# A nanobody against a Rhodococcus DUF427 domain-containing protein

Target, the DUF427 domain-containing protein: MSKALSHARKVQSVAPNGTVATEPNPRRIRAYFGGEVVADTTESIYVFEKDHLPAYYIPRTDVRNEFLRDSDTTSVCPRKGVATYRTIQVAGKTSVDALWTYPEPLADALDLSAYVSFYWDRVDAWFEEDEQVFVHPRDPYVRVDVLPSSRHVQIYVGDALVADTHRPKILFETGLPPRYYVPRIDVKHWLFTESTTTTACPYKGTASYVSMPSGPKDIAWFYPQTSATGIENHLSFYAERGARIVVDGKVLGV

Starting binder, a 120-residue nanobody: QVQLQESGGGLVQPGGSLRLSCAASGSFYRIYSYGWYRQAPGKQREQVATIDDYDHLIYADSVKGRFTISRDNAKNTVYLQMNSLKPEDTAVYYCNAPPSVSPSDKAYSWGQGTQVTVSS

This is the structural model for those sequences.
Amino acid sequence: MSKALSHARKVQSVAPNGTVATEPNPRRIRAYFGGEVVADTTESIYVFEKDHLPAYYIPRTDVRNEFLRDSDTTSVCPRKGVATYRTIQVAGKTSVDALWTYPEPLADALDLSAYVSFYWDRVDAWFEEDEQVFVHPRDPYVRVDVLPSSRHVQIYVGDALVADTHRPKILFETGLPPRYYVPRIDVKHWLFTESTTTTACPYKGTASYVSMPSGPKDIAWFYPQTSATGIENHLSFYAERGARIVVDGKVLGV
Amino acid sequence: QVQLQESGGGLVQPGGSLRLSCAASGSFYRIYSYGWYRQAPGKQREQVATIDDYDHLIYADSVKGRFTISRDNAKNTVYLQMNSLKPEDTAVYYCNAPPSVSPSDKAYSWGQGTQVTVSS
């Protein structure tokens, strides 16, 4: 999102220039590396920056310091100051420069010196409460709403009608176009083969894909397990990969 | 696959300025980091500046205070503002970025390069 932090809430602390904000994260955050919990906190904060994904900042006191090794690496963030780094080492497994801190905040920056933050991919796994989170932290201001609907949704691939329903689930995600999920019973499943492709989403979980033998690969996806209640046992189709999606007689754009 | 295209190079006098751009296109979820590198004739490619997804900036000592890396995530573009240019800055400048749907993908893509020449 390219907009400034114009929707700052009363729970947020905002830097003087308005481009960095923090707020308490009420969720328990755990990070695992090398088979060990390296961070476990109920006192993390979100850090928001314009056009950036949110980041967890974790109190120094909630990180297992016995697993940390000093590093000579530094970097500069123009809004947050000089970052200094540490490496995680657990039982012979090493993640170089996996976390940073800003020990001396700039005069016009928020004071983050009591916190550390981690590169997502330099830790083995992340949990919010007891649910594993993939790819990046969930943004608490992104809505993922799955709504039942009586719209008539028809899906074509070429001239073939491959799905037809009057009971779709429509997924509305902040900042994205709607996605139409068709119940499996309303999909001509014999026209598709399962793919080995998977992708992950921090909000919806791990998607599996289906292809048509003579059509484009990975033209539709589904979530075998998902925290987005309502789209279990539903498929959604990629208009971008050649599905023509018709909603109440109107063809959706690509 | 991420495709990268540098632009903004050219001929400039000592003390002058240039702004390089590198636009990313192709199939990706997000570009998590960018780097600018340069290679002068007869020399090894060297890192000039990098920027990660948290805007941590790292500069080579030879360019600190003169060059600034930045990016515009809405345009999937990284920039290198080069000020107070010196003849030793003459090189082909390359950008790189990992092609990734995930931050764990470390396979880097490289652009074709843009020539910067600093001479009187």

The site combined strand residues of the target, including S75, V76, Y85 and W100, with loop residues such as H52, L53, R79, Y119, D121 and H136. The binder's CDR2 made most of the starting contacts, while CDR1 reached the target's L53 and H136. Numbering runs sequentially along each chain and follows no antibody scheme.

All structures were computed, and each reported effect rests on a model's assessment of the interface, with nothing measured. Every mutant was made in the binder and compared with the baseline, the best design up to that point.

## CDR2 and the neighbouring CDR1 residues

With D52R/Y54R/I58L, predicted affinity decreased sharply. In the baseline, binder D52 hydrogen-bonded to target Y119, binder Y54 lay against target A55, W100 and Y119, and binder I58 touched target S75. The mutant could not be placed reliably. Long, positive arginines may have fitted poorly among these aromatic rings, but no single mutation could be blamed.

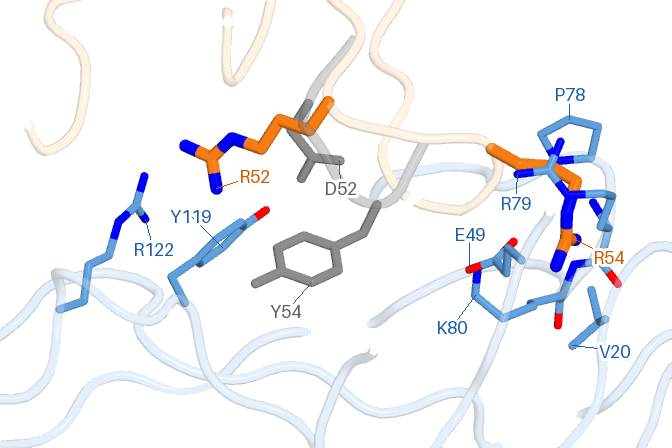
Y54R and D52R, laid onto the earlier pose near target R79, K80 and Y119, with old side chains gray, new ones orange and target residues blue. Dashes in these pictures mark polar contacts in a single prediction; the description keeps to bonds found in a majority of the models.

R30Y/D52Y/Y54R was predicted to be very harmful. It again replaced the binder's D52 and Y54, both partners of target Y119, and also changed R30, which had rested on target L53. No trustworthy arrangement emerged to show what the new side chains did.

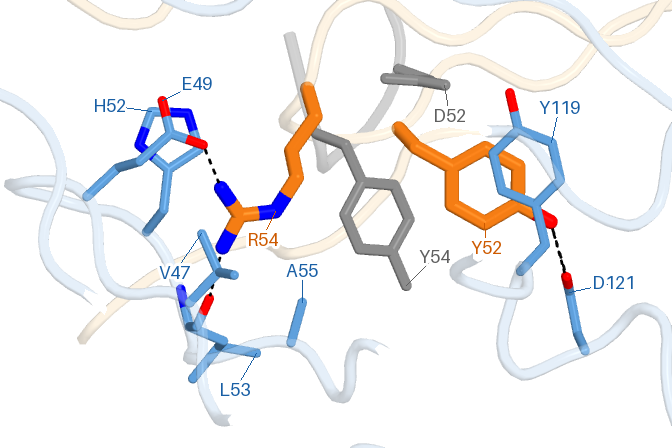
Y54R and D52Y near target H52, L53, A55 and Y119.

R30K alone gave a much lower predicted affinity. Lysine kept the positive charge beside target L53, yet the model no longer settled on a binding mode. Charge alone therefore seemed insufficient here, and arginine's flat, hydrogen-bonding guanidinium group may have mattered.

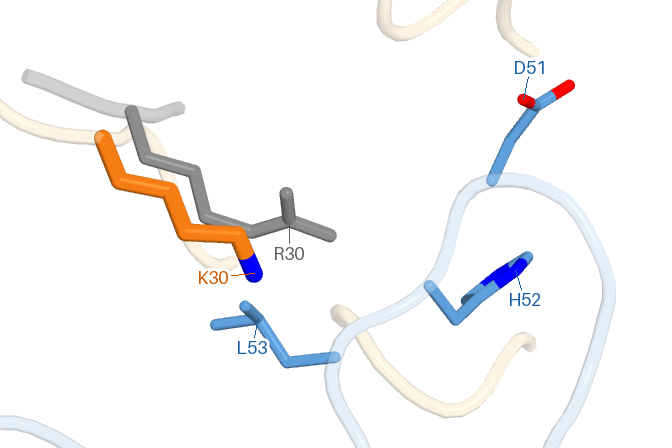
R30K beside target D51, H52 and L53.

Predicted affinity also decreased steeply for Y29R/R30G/Y54M. The mutant gave up the binder tyrosine that hydrogen-bonded to target H136, the side chain touching target L53, and the ring against target W100. Its placement was too uncertain to separate these losses.

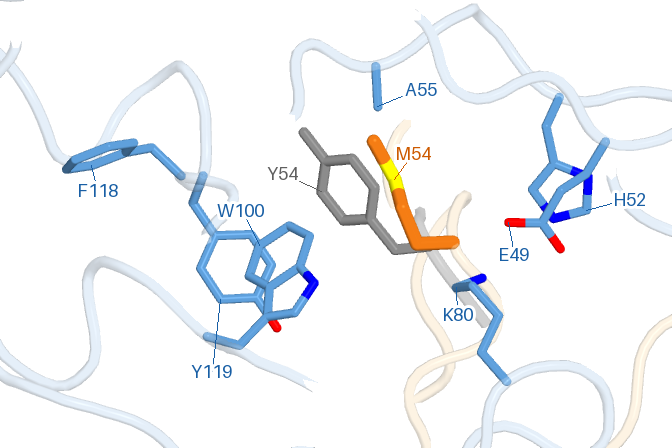
Y54M among target A55, K80, W100 and Y119.

## The CDR3 edge and the CDR2 core

P103L was predicted to be helpful and became part of the baseline. The binder's CDR3 proline had only grazed target D121, and the leucine made no consistent contact at this stage, so contacts did not explain the gain. Removing proline's backbone constraint may have let the loop sit differently.

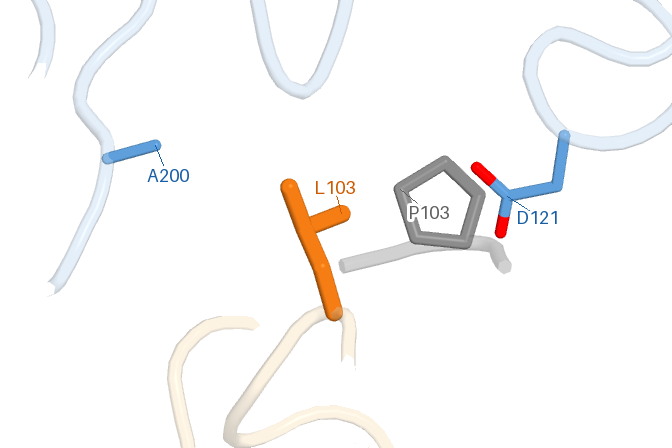
P103L near target D121 and A200, with the old binder laid onto the new pose.

For Y29L/Y54V/H56L, predicted affinity was far lower, and the complex could not be modelled with confidence. Binder H56 had nestled against target S75, W100 and Y102 and hydrogen-bonded to target Y85, Y102 and Y119. A leucine side chain cannot form such bonds. The mutant also lost both tyrosine rings, at 29 and 54, so the histidine's share remained unknown.

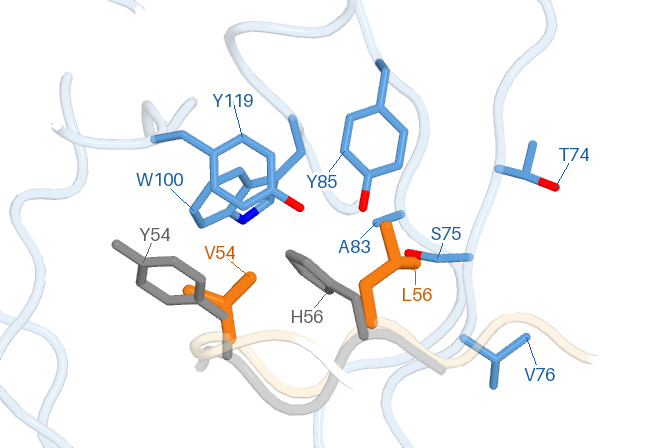
H56L and Y54V, laid onto the earlier pose near target S75, Y85, W100 and Y119.

## Around the target's D51 to L53 loop

D53N decreased predicted affinity. Aspartate and asparagine both made only glancing contact with target H52 and L53, but binder R30 lost a hydrogen bond to the backbone of target D51. The aspartate's charge may have helped organize the neighbouring binder loops.

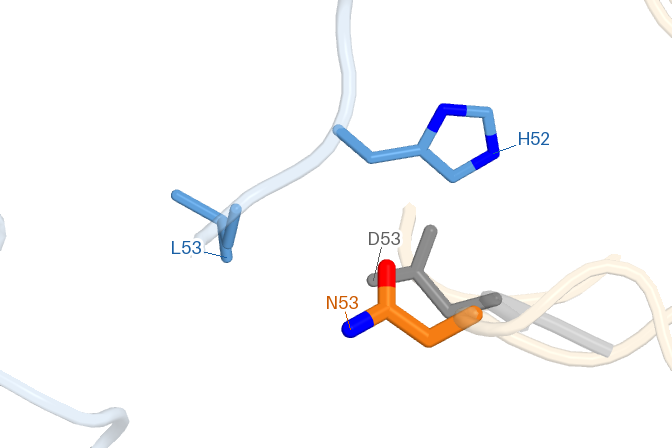
D53N beside target H52 and L53.

R30H was predicted to be harmful, though it did not lose its placement as R30K had. Histidine still leaned on target L53 but lacked arginine's hydrogen bond to the target D51 backbone. The shorter side chain probably could not reach it in this pose.

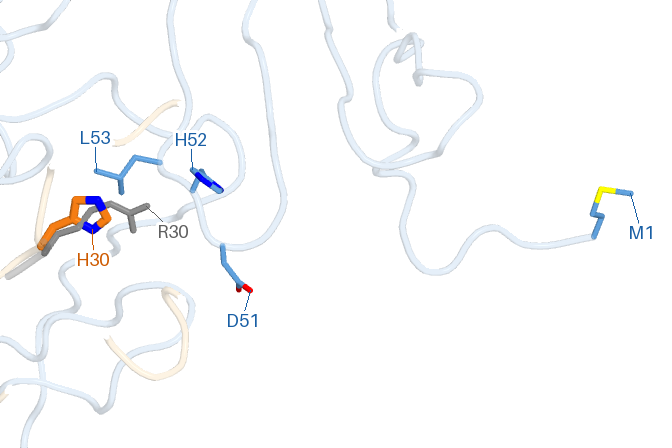
R30H near target D51, H52 and L53.

## Target D121 and the aromatic surface beside it

With S33R, predicted affinity increased, and the mutation joined P103L in the baseline. The CDR1 serine had no regular partner, whereas arginine formed a salt bridge with target D121, apparently outweighing the nearby positive charge of target R122.

The pose also shifted. Binder R30 left the target D51 backbone, hydrogen-bonded to the backbone of target V135, and settled against V135 and H136. Binder Y29 lost its hydrogen bond to target H136, and binder Y54 lost a backbone hydrogen bond with target K80. The gain thus accompanied a broad exchange of contacts.

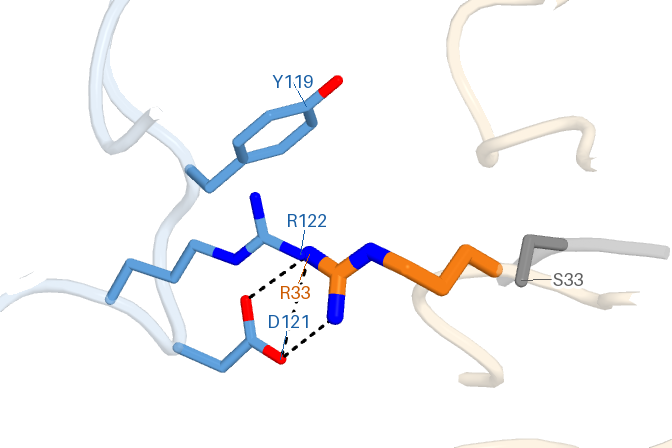
S33R near target Y119, D121 and R122.

D53W was predicted to be strongly harmful. Tryptophan pressed against target H52 and L53 and added a backbone hydrogen bond with H52, and other binder residues gained contacts too. However, binder R30 lost its hold on target V135 and H136. As with D53N, replacing this aspartate disturbed R30, suggesting a supporting role that extra contact area could not replace.

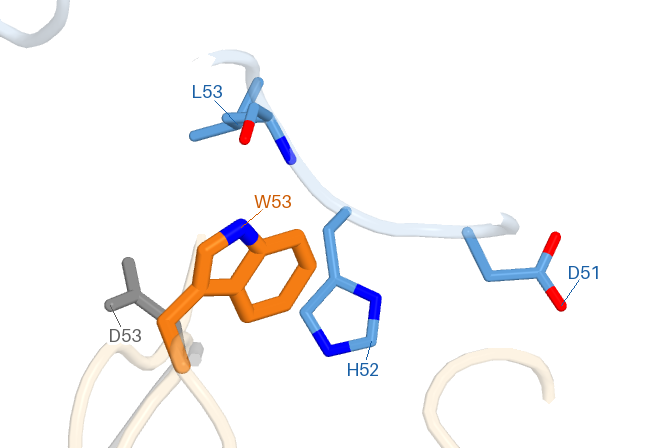
D53W beside target D51, H52 and L53.

Y54D led to a large decrease in predicted affinity. Tyrosine had covered target A55 and W100 and hydrogen-bonded to the backbone of target P54. Aspartate retained only the W100 contact and put a negative charge near target E49. Charge repulsion and the missing ring probably both contributed.

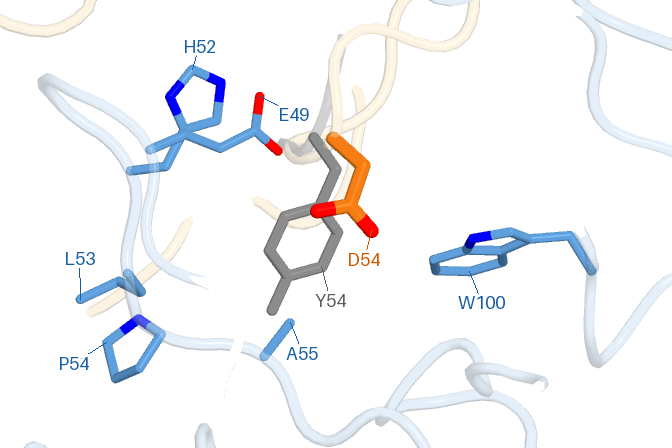
Y54D among target E49, P54, A55 and W100.

Predicted affinity was again much lower with Y29L/Y54Q/S104H. Leucine at 29 kept target V135 but lost P202, and glutamine at 54 kept target W100 but lost A55 and the P54 hydrogen bond. Position 104 stayed on the fringe, near target T196 and T197. New contacts from binder H56 and L57 did not compensate. The result fitted a preference for rings at 29 and 54 without isolating either.

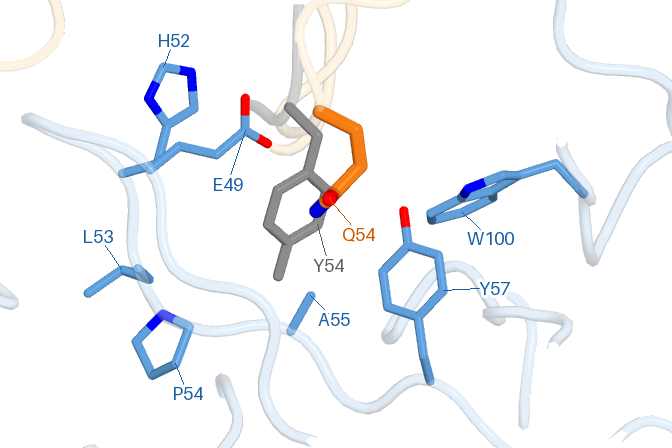
Y54Q near target E49, P54, A55 and W100.

P98R was predicted to be harmless, with affinity about unchanged, and the baseline stayed as it was. Where the CDR3 proline had merely brushed target D121, arginine formed a salt bridge. Binder H56 gained a hydrogen bond to target Y119, while binder V101 lost contact with target V135. These changes may have cancelled out.

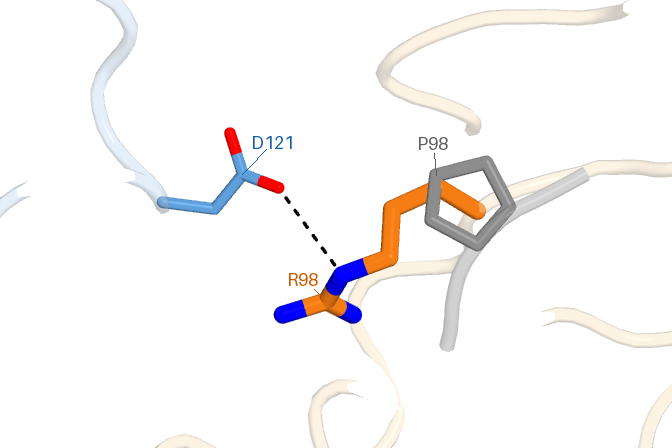
P98R beside target D121.

R30H/Y54H/P98R increased predicted affinity, and all three mutations entered the baseline. Binder H54 lay against target W100 and Y119 and restored the backbone hydrogen bond with target K80. Binder R98 paired with target D121, while H30 kept target L53 but released V135 and H136. Elsewhere, binder Y32 reached target V135, and H56 hydrogen-bonded to target Y85 and Y119.

Histidine plausibly suited position 54 as a compact, polar aromatic ring. Yet Y54H was never tested alone, R30H had been unfavorable in an earlier pose, and P98R had been neutral, so the credit belonged to the combination.

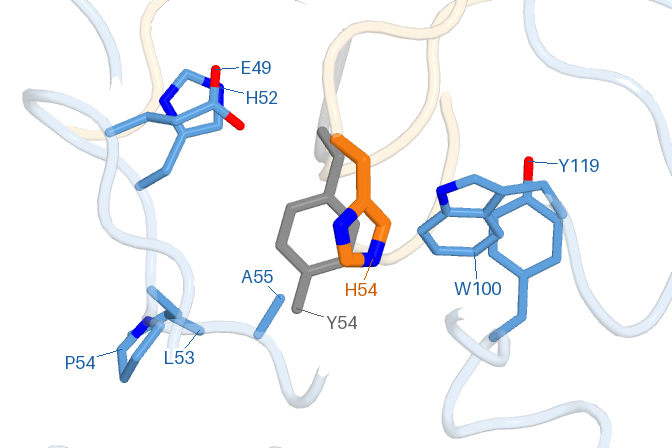
Y54H among target E49, A55, W100 and Y119.

## The CDR1 patch and the CDR2 strand

Y29S/R33N/D53Y was predicted to be severely harmful. Binder Y29 had spread across target V135, A200, C201 and P202, a largely nonpolar patch that serine was too small to cover. Asparagine at 33 lost the salt bridge to target D121. Tyrosine at 53 gained contacts with target H52 and L53, much as tryptophan had, while binder D55 lost packing against target H52 and came near the like charge of target E49. Any of the three mutations could have contributed.

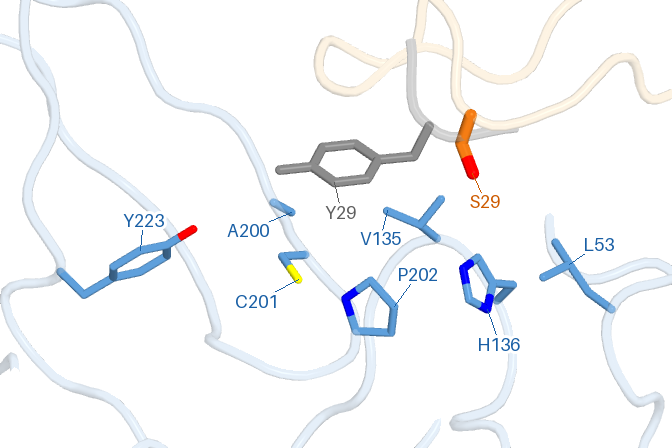
Y29S near target V135, A200, C201 and P202.

L57I left predicted affinity essentially unchanged and was not carried forward. Isoleucine preserved the main-chain hydrogen bond with target V76 but lost leucine's contact with target P78, and binder Y32 lost contact with target V135. The backbone pairing seemed to matter more than the side chain's exact shape.

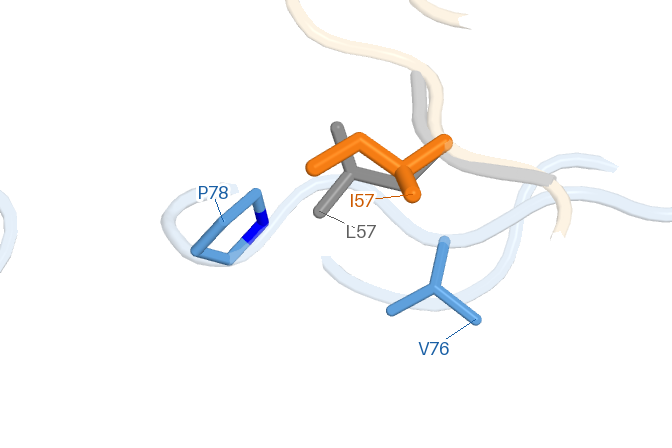
L57I beside target V76 and P78.

With D52E/D53N/L57I, predicted affinity decreased greatly, and no dependable complex was obtained. Since L57I alone had been tolerated, the aspartate replacements were the likelier causes. D53N had already been unfavorable, and glutamate's extra length may have spoiled the hydrogen bond from binder position 52 to target Y119.

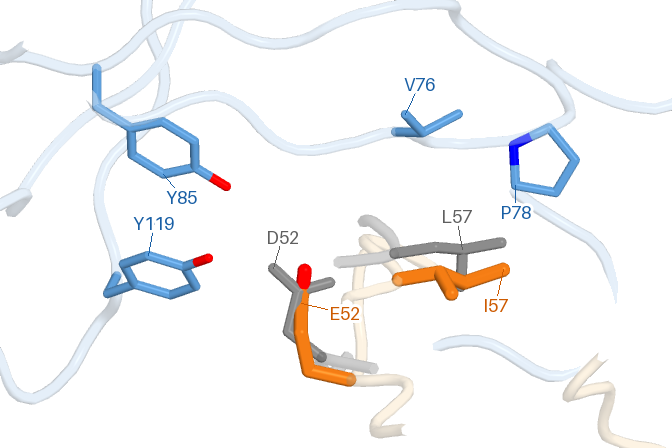
L57I and D52E near target V76, P78, Y85 and Y119.

## The whole interface

The best design carried R30H/S33R/Y54H/P98R/P103L. Its predicted affinity was far higher than that of the starting nanobody, and its interface was modelled with confidence.

Final binder: QVQLQESGGGLVQPGGSLRLSCAASGSFYHIYRYGWYRQAPGKQREQVATIDDHDHLIYADSVKGRFTISRDNAKNTVYLQMNSLKPEDTAVYYCNARPSVSLSDKAYSWGQGTQVTVSS

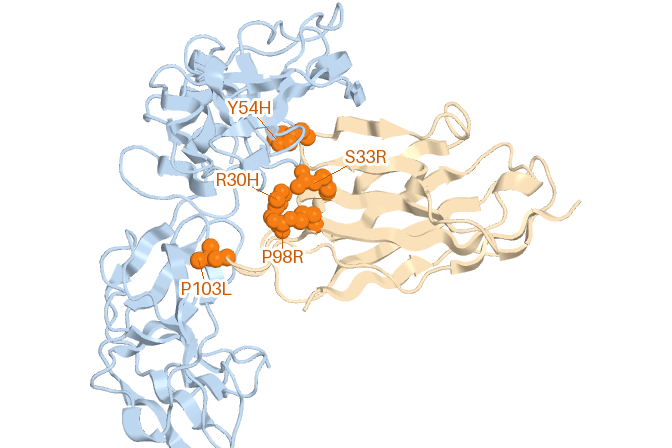
The final complex, with the target pale blue, the binder pale orange and side chains that differ from the start shown as orange spheres.

The predictions favored a CDR2 core of rings and short polar side chains. Binder D52 and H56 hydrogen-bonded to the target's tyrosines, and an aromatic residue at 54, histidine in the best combination, lay against target W100 and Y119. Binder D55 paired with target R79 but was never varied. Position 57 accepted leucine or isoleucine, with its backbone bonded to target V76.

Around that core, the predictions favored arginine at binder position 33 facing target D121, with another at 98 as part of the final combination. Binder Y29 covered the target patch from V135 to P202, and binder L103 ended up against target F134 and A200. Position 30 needed to contact target L53, but whether arginine or histidine served better appeared to depend on the surrounding mutations.

The changes to avoid, by these predictions, were lysine at binder position 30, an acid at 54 near target E49, and replacement of D53, even by larger residues that made more contact. Every mutant that put a nonaromatic residue at 54 or altered Y29, D52 or H56 also had much lower predicted affinity, although nearly all of that evidence came from combined mutations.